# Interface mutations in a minibinder against dynein light chain roadblock

The target is dynein light chain roadblock.

Target sequence: MADVEETLKRIQGQKGVQGIIIVNSEGIPIKSTMDNQTTVQYASLMHQLVMKARGSVRDIDCQNDLTFLRIRSKKNEIMIAPDKDYFLIVIQQPTE

Starting binder sequence: MSAAERLLRALRIIERAAEGRLRRAPLREGYPYALEVYDSPLDENGEPEEPTPALVIFLKDEDEIDRLADYIERAARALLQ

Structure prediction before any mutation:
Amino acid sequence: MADVEETLKRIQGQKGVQGIIIVNSEGIPIKSTMDNQTTVQYASLMHQLVMKARGSVRDIDCQNDLTFLRIRSKKNEIMIAPDKDYFLIVIQQPTE
Amino acid sequence: MSAAERLLRALRIIERAAEGRLRRAPLREGYPYALEVYDSPLDENGEPEEPTPALVIFLKDEDEIDRLADYIERAARALLQ
């Protein structure tokens, strides 16, 4: 647990990182550096996307394991790392 | 592997991405959005084994973003060929 907190601090300190949200397998945010409205919006939308994608991969082939996805736009990037019990959302501005 | 250990691994992958160690595909003109999918575990040194995306889907507008769950499903299937 101390290692998780240290890693979160390092991620938050990276250039352009706007926020970090950790969501449990039920879609409930358990940790967030962002305001409540933003946290709930990202958690709900990304949980739906991840659950559908993971279910589809399991049905097709258990050999494939999605480790990371990124949704990019000119304004920011949304990084998603799915895990069995959690999934992680980080928002980062993509510039210098 | 415990839940905490899996969480830390996922955090380390995100940390490497935030540091710029996972390559971004160039955006295409006329496609302001992209979905990048990676199958990139970390090696013994904590570096991504495959820093380039396994699949990139370029998106034209917000309506296509609303279909991201379908694109994620297609991306997973495409990794199998």

All structures and binding outcomes described here are predictions from a computed model of the interface, and none has been measured.

## The binder's helices

Trial 1 applies p.Ala18Thr/p.Leu27Asp/p.Leu68Tyr/p.Glu73Asn to the starting binder, the initial working design. Binder Ala18 contacts target Gln14 and Gln92, Leu27 meets target Arg72, Leu68 rests on target Leu49 and Ile71, and Glu73 grazes target Ser56. Predicted affinity is much lower, and the mutations are dropped. The variant cannot be placed reliably on the target, so no contacts are available to explain the loss.

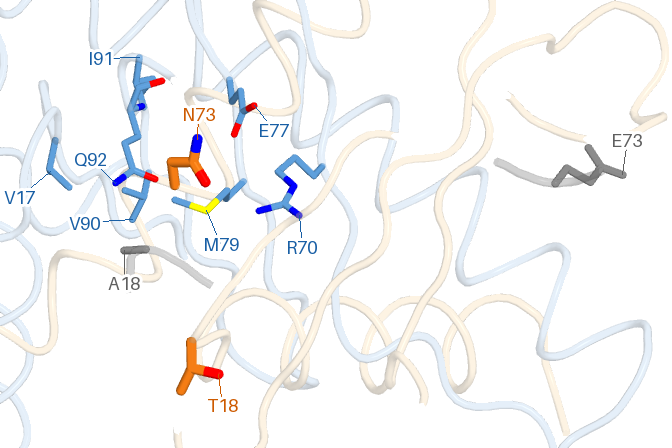
Mutations p.Ala18Thr/p.Glu73Asn are overlaid on the earlier pose near target Val17, Met79 and Gln92, with old side chains gray, new ones orange and target residues blue. These views use one predicted model apiece and draw its polar contacts as dashes; a bond that most other predictions lack is treated as absent in the text.

Trial 2 introduces p.Glu15Asp/p.Ala17Met/p.Leu68Lys/p.Leu80Phe. Binder Glu15 forms a salt bridge with target Arg10, while Ala17, Leu68 and Leu80 touch target Phe68, Leu49/Ile71 and Ile60, respectively. The set is predicted to destabilize the complex greatly and is discarded. No dependable pose emerges. Placing a charged lysine against hydrophobic residues is one possible cause.

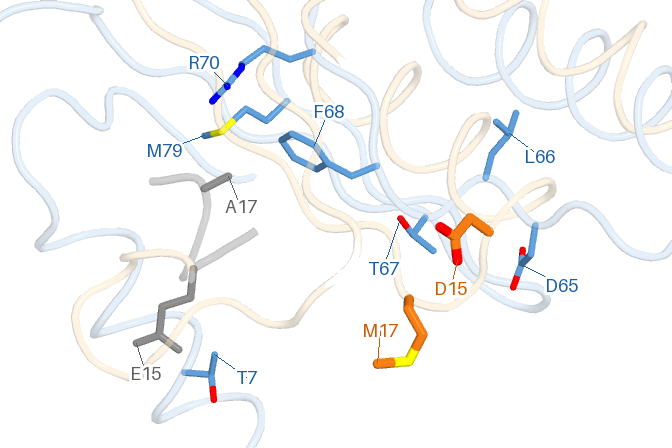
Mutations p.Glu15Asp/p.Ala17Met are overlaid on the earlier pose near target Thr7, Phe68 and Met79.

Trial 3 tests p.Ala18Tyr/p.Glu19Gln/p.Ala25Met. Binder Ala18 and, marginally, Glu19 touch target Gln14, and the Ala25 backbone hydrogen-bonds to target Arg72. The combination is expected to hurt severely and is not kept. Its binding mode is unresolved, leaving the cause unknown.

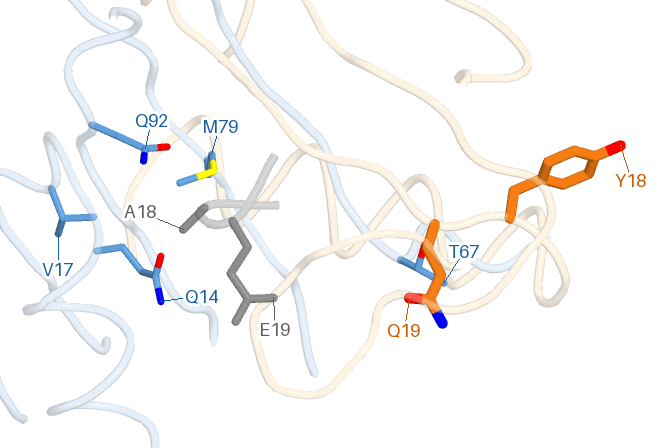
Mutations p.Ala18Tyr/p.Glu19Gln are overlaid on the earlier pose near target Gln14, Met79 and Gln92.

Trial 4 combines p.Ala10Ile/p.Ala34Ile/p.Ala69Pro/p.Ile72Val. Binder Ala10 in helix 1 touches target Leu88, and Ala34 in strand 1 pairs with the backbone of target Arg72. In helix 2, Ala69 meets target Leu49 and Lys52, and Ile72 meets target Leu49 and Ala53. Predicted affinity is higher, and all four enter the working design. Ile10 now contacts target Ala81 and Asp83, Ile34 adds packing against target Arg72, Pro69 adds target Gln48, and Val72 retains only target Ala53. Fuller packing may outweigh a few contacts lost elsewhere, although no single mutation can be credited.

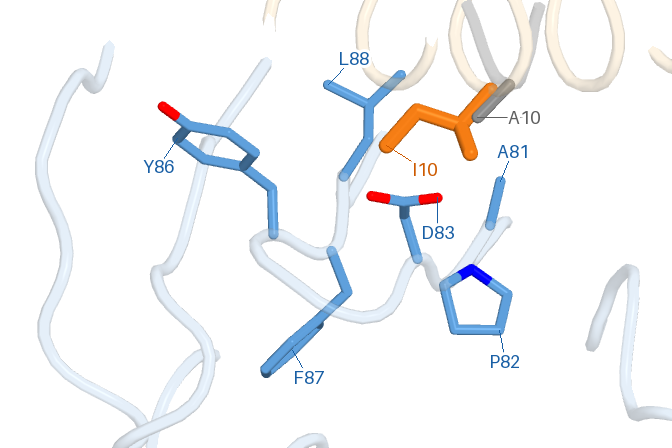
Mutation p.Ala10Ile is shown with target Ala81, Asp83 and Leu88.

Trial 5 makes p.Ile13Gly in helix 1, where the isoleucine lies against target Phe68. The mutation is predicted to destabilize the complex strongly, so Ile13 stays. The variant has no trustworthy pose. Glycine probably both removes a hydrophobic contact and weakens the helix.

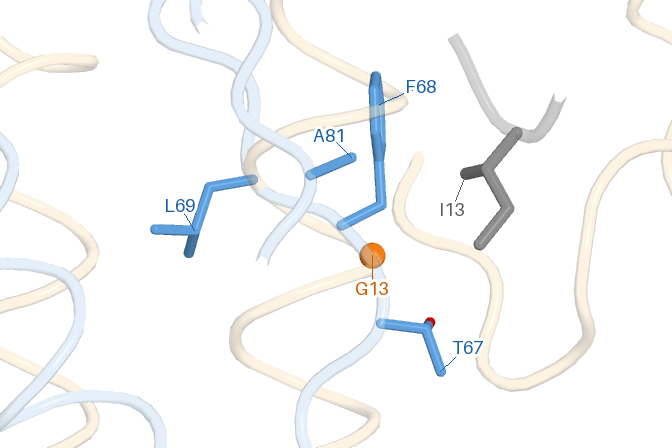
Mutation p.Ile13Gly is overlaid on the earlier pose near target Phe68 and Ala81.

## Helix 1, strand 1 and the connecting loop

Trial 6 introduces p.Ala18Met/p.Ile34Val/p.Asp39Ile/p.Leu59Glu. Binder Ala18 touches target Gln14, Ile34 lies against target Arg72, Asp39 hydrogen-bonds to target Asn64, and Leu59 has no persistent target contact. Predicted affinity is lower, and the set is dropped. Met18 gains target Ile11 and Met79, but Val34 keeps only its backbone bond. Ile39 touches target Val57 and Asn64 without the hydrogen bond, and Glu59 stays off the interface. The losses along strand 1 may be responsible.

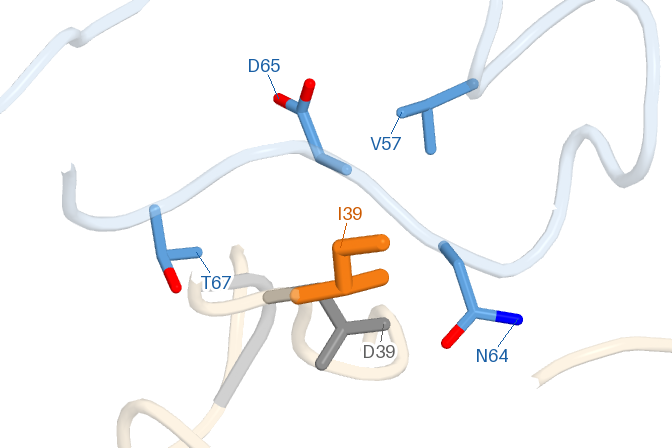
Mutation p.Asp39Ile is shown with target Val57 and Asn64.

Trial 7 tests p.Ala18Met alone, replacing the alanine beside target Gln14. It is predicted to stabilize the complex and joins the working design. Met18 keeps that contact and reaches target Ile11 and Met79, plausibly filling hydrophobic space with its flexible side chain. The loss in trial 6 therefore appears to arise among the other three mutations.

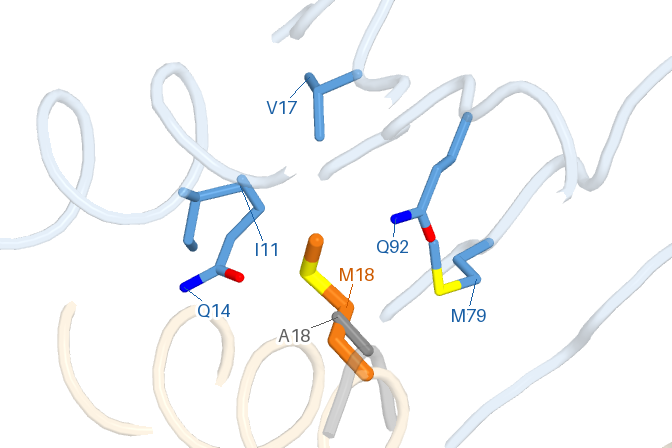
Mutation p.Ala18Met is shown with target Ile11, Gln14 and Met79.

Trial 8 makes p.Pro41Arg in strand 1, where the proline has no lasting target contact. Predicted affinity is essentially unchanged, and the mutation is not adopted. Arg41 only brushes target Asn64, and gains elsewhere, including a backbone bond between binder Ser40 and target Asp65, bring no evident benefit.

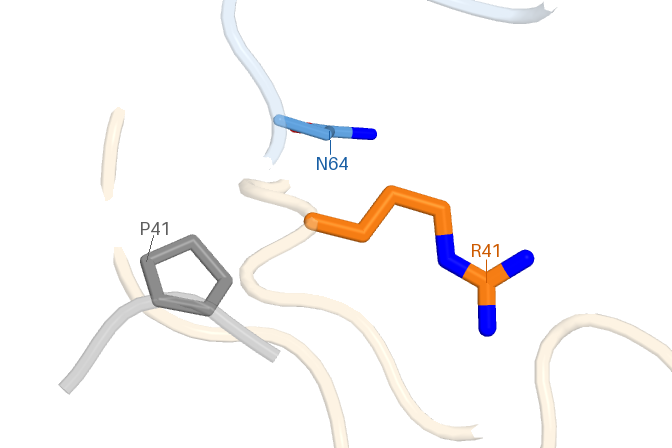
Mutation p.Pro41Arg is shown near target Asn64, with the old binder overlaid on the new pose.

Trial 9 tests p.Asp39Tyr, replacing the strand 1 aspartate that hydrogen-bonds to target Asn64. This is expected to hurt greatly, and Asp39 is retained. Tyr39 lies against target Val57 and Asn64 but lacks the hydrogen bond, and binder contacts with target Leu69 and Ile60 disappear. As with isoleucine, packing seems a poor substitute for the polar interaction.

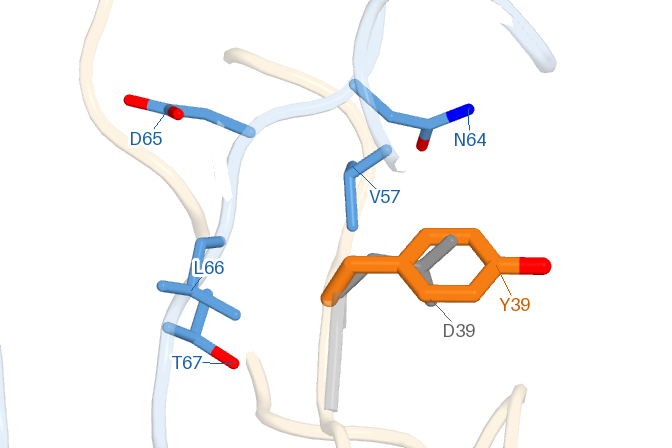
Mutation p.Asp39Tyr is shown with target Val57, Asn64 and Asp65.

Trial 10 places p.Arg24Gln in the loop. Binder Arg24 forms a salt bridge with target Glu77 but sits near the like charges of target Arg70 and Arg72. The predicted effect is neutral, so Arg24 remains. Gln24 touches both arginines and hydrogen-bonds to target Arg72 and Glu77. These bonds and the relief of repulsion may offset the lost salt bridge.

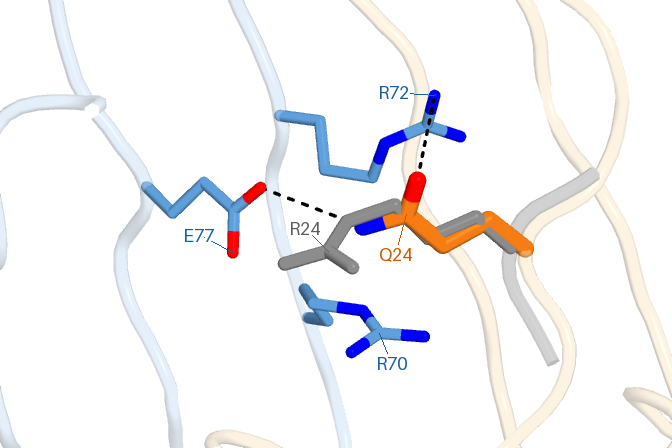
Mutation p.Arg24Gln is shown with target Arg70, Arg72 and Glu77.

## The binder's strands

Trial 11 introduces p.Ala54Leu in strand 2, where the alanine makes no consistent target contact. Predicted affinity is higher, and Leu54 is carried forward. The leucine reaches target Val57 and Ile60, and binder Leu79 also meets Ile60. Better coverage of this hydrophobic patch is the likely reason, despite a lost salt bridge between binder Arg9 and target Asp83.

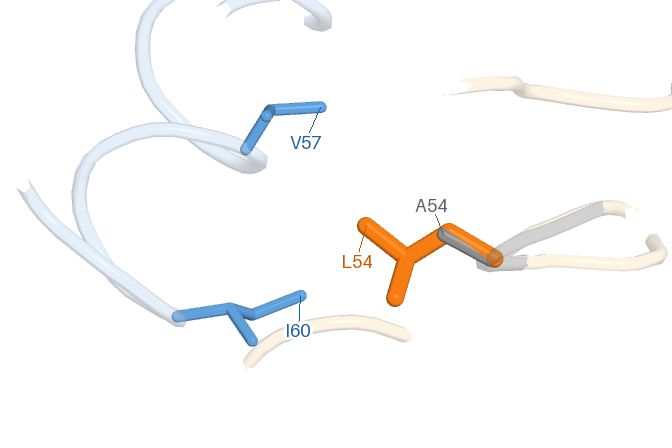
Mutation p.Ala54Leu is shown with target Val57 and Ile60.

Trial 12 makes p.Asp39Phe, again replacing the hydrogen-bonding partner of target Asn64. It is predicted to destabilize the complex markedly and is discarded. Like tyrosine, Phe39 touches target Val57 and Asn64 without a hydrogen bond. Binder Leu22 and Ser40 also lose bonds to target Arg70 and Thr67, respectively, suggesting that the large ring disturbs the wider fit.

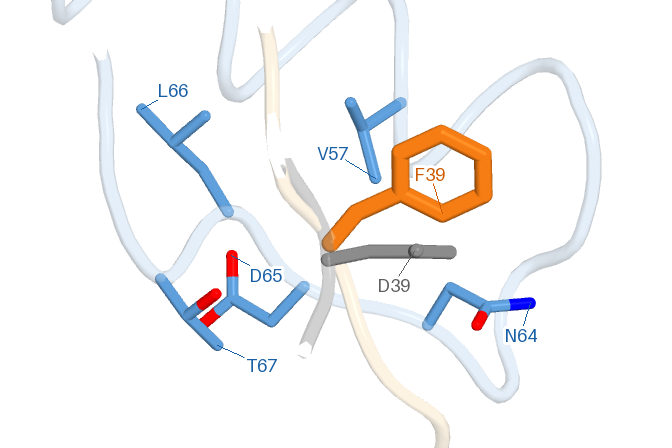
Mutation p.Asp39Phe is shown with target Val57, Asn64 and Thr67.

Trial 13 combines p.Ala25Val/p.Pro41Arg/p.Leu42Phe. Binder Ala25 bonds through its backbone to target Arg72, Pro41 now touches target Thr67, and Leu42 has no stable target contact. Predicted affinity stays about level, and none is kept. Val25 preserves the backbone bond, Arg41 hydrogen-bonds to target Asn64, and Phe42 meets target Thr67 and Phe68. Packing lost elsewhere, including that of binder Ile14 on target Phe68, may cancel these gains.

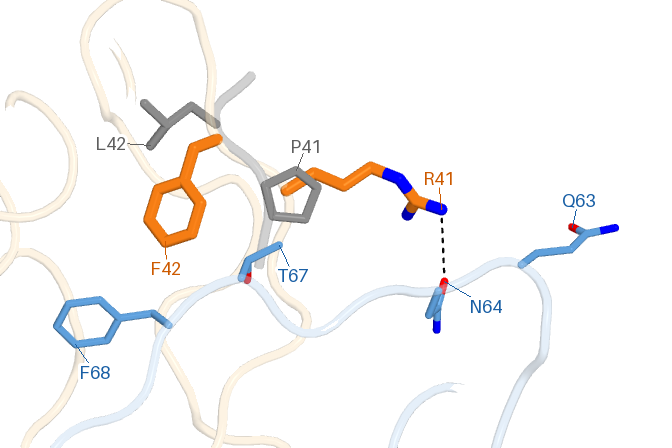
Mutations p.Pro41Arg/p.Leu42Phe are shown with target Asn64, Thr67 and Phe68.

Trial 14 tests p.Ile34Leu, where the isoleucine both pairs with the backbone of target Arg72 and rests against that residue. The exchange is expected neither to help nor to hurt, and Ile34 stays. Leucine preserves both interactions, suggesting that the exact branching matters little.

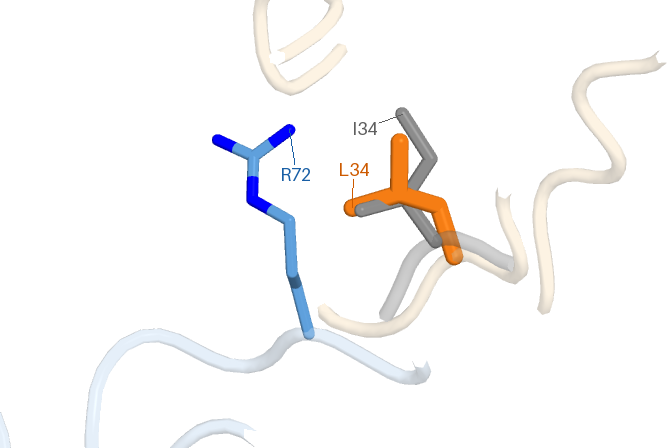
Mutation p.Ile34Leu is shown with target Arg72.

## Strand 1 and the flanking helices

Trial 15 makes p.Glu73Arg in helix 2, where the glutamate now forms a salt bridge with target Lys52. Predicted affinity is lower, so Glu73 is retained. Arg73 merely grazes target Ser56. The charge reversal probably turns attraction to the lysine into repulsion.

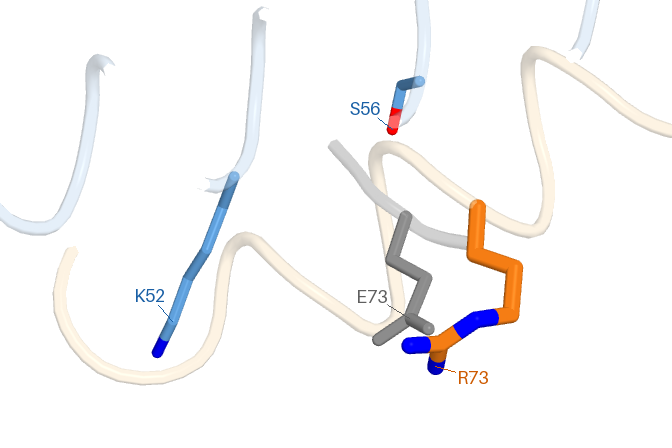
Mutation p.Glu73Arg is shown with target Lys52 and Ser56.

Trial 16 introduces p.Ile10Ala/p.Ile14Pro/p.Tyr33Ile/p.Ile34Ala. Binder Ile10 contacts target Ala81, Asp83 and Leu88, and Ile14 sits among target Ile11, Phe68, Met79, Ala81 and Val90. Binder Tyr33 and Ile34 meet target Ser73 and Arg72, respectively. The set is expected to hurt severely and is dropped. No reliable placement is found. Proline may break helix 1 at a central contact, while the alanines would reduce packing.

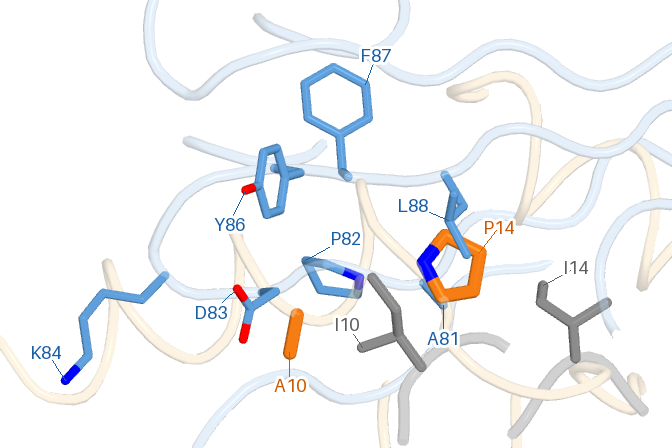
Mutations p.Ile10Ala/p.Ile14Pro are overlaid on the earlier pose near target Ala81, Asp83 and Leu88.

Trial 17 applies p.Arg24Glu/p.Tyr33Thr/p.Ile34Arg/p.Tyr38Trp. Binder Arg24, Tyr33 and Ile34 engage target Glu77, Ser73 and Arg72, respectively, while Tyr38 lies on target Phe68 and hydrogen-bonds to target Arg70. Predicted affinity is far lower, and the working design is unchanged. Glu24 and Thr33 make only glancing contacts, and Arg34 keeps just its backbone bond. Trp38 retains backbone pairing and packing but loses the bond to Arg70. These losses probably act together.

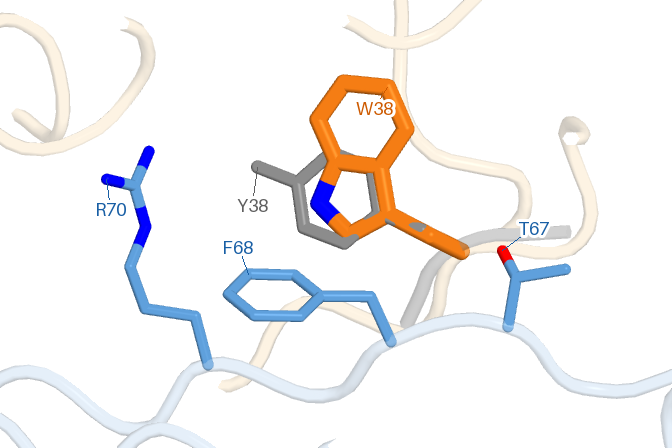
Mutation p.Tyr38Trp is shown with target Thr67, Phe68 and Arg70.

Trial 18 combines p.Asp39His/p.Pro41Arg/p.Asp66Pro. Binder Asp39 hydrogen-bonds to target Asn64, Pro41 touches target Thr67, and Asp66 in helix 2 skims target Leu45. The set is predicted to stabilize the complex and is adopted. His39 reaches target Val57 while keeping the Asn64 bond, unlike isoleucine, tyrosine or phenylalanine. Arg41 hydrogen-bonds to target Gln63, and Pro66 settles against target Leu45. The dual role of histidine and the added hydrophobic contact may both contribute, but neither is isolated.

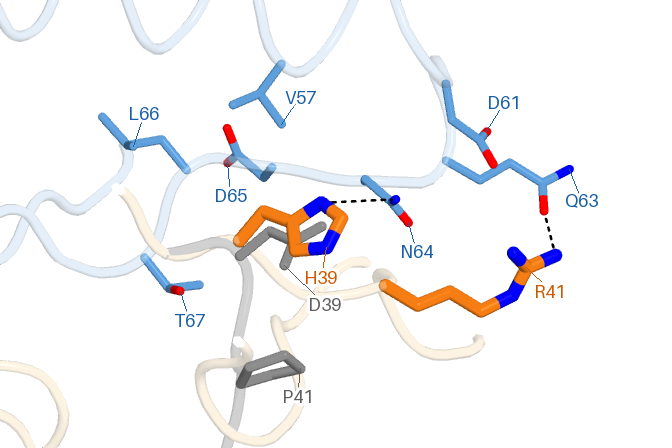
Mutations p.Asp39His/p.Pro41Arg are shown with target Val57, Gln63 and Asn64.

## The whole interface

The best design is that of trial 18, carrying p.Ala10Ile/p.Ala18Met/p.Ala34Ile/p.Asp39His/p.Pro41Arg/p.Ala54Leu/p.Asp66Pro/p.Ala69Pro/p.Ile72Val. Its predicted affinity is much higher than that of the starting binder, and its interface is modeled with confidence.

Final binder sequence: MSAAERLLRILRIIERAMEGRLRRAPLREGYPYILEVYHSRLDENGEPEEPTPLLVIFLKDEDEIPRLPDYVERAARALLQ

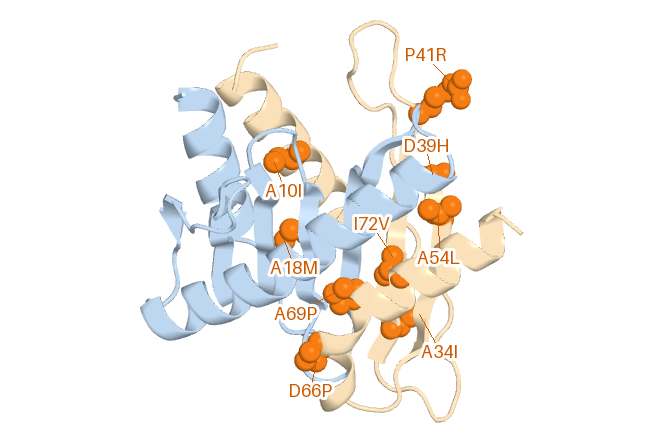
The final complex is shown with the target pale blue, the binder pale orange and side chains that differ from the start as orange spheres.

The predictions favor a binder strand paired with the target backbone and flanked by hydrophobic packing. Binder positions 34, 36, 38 and 40 pair along target Asp65 to Arg72. In helix 1, binder Ile10, Leu11, Ile13, Ile14 and Met18 cover the surface around target Ile11, Phe68, Met79 and Leu88. Nonpolar residues of helix 2 and strand 2 cover target Leu45, Leu49, Ala53 and Ile60. Methionine at binder position 18 and leucine at 54 are each expected to help individually, and either isoleucine or leucine suits position 34.

Among polar contacts, the predictions favor a side chain at binder position 39 that hydrogen-bonds to target Asn64, as aspartate and histidine do, and an acidic residue at 73 facing target Lys52. Binder Glu36 and Tyr38 supply partners for target Arg70, while position 24 accepts arginine or glutamine. The predictions disfavor glycine at binder position 13, tyrosine or phenylalanine at 39, and arginine at 73. Proline at 14 and lysine or tyrosine at 68 also look risky, although they are tested only alongside other mutations.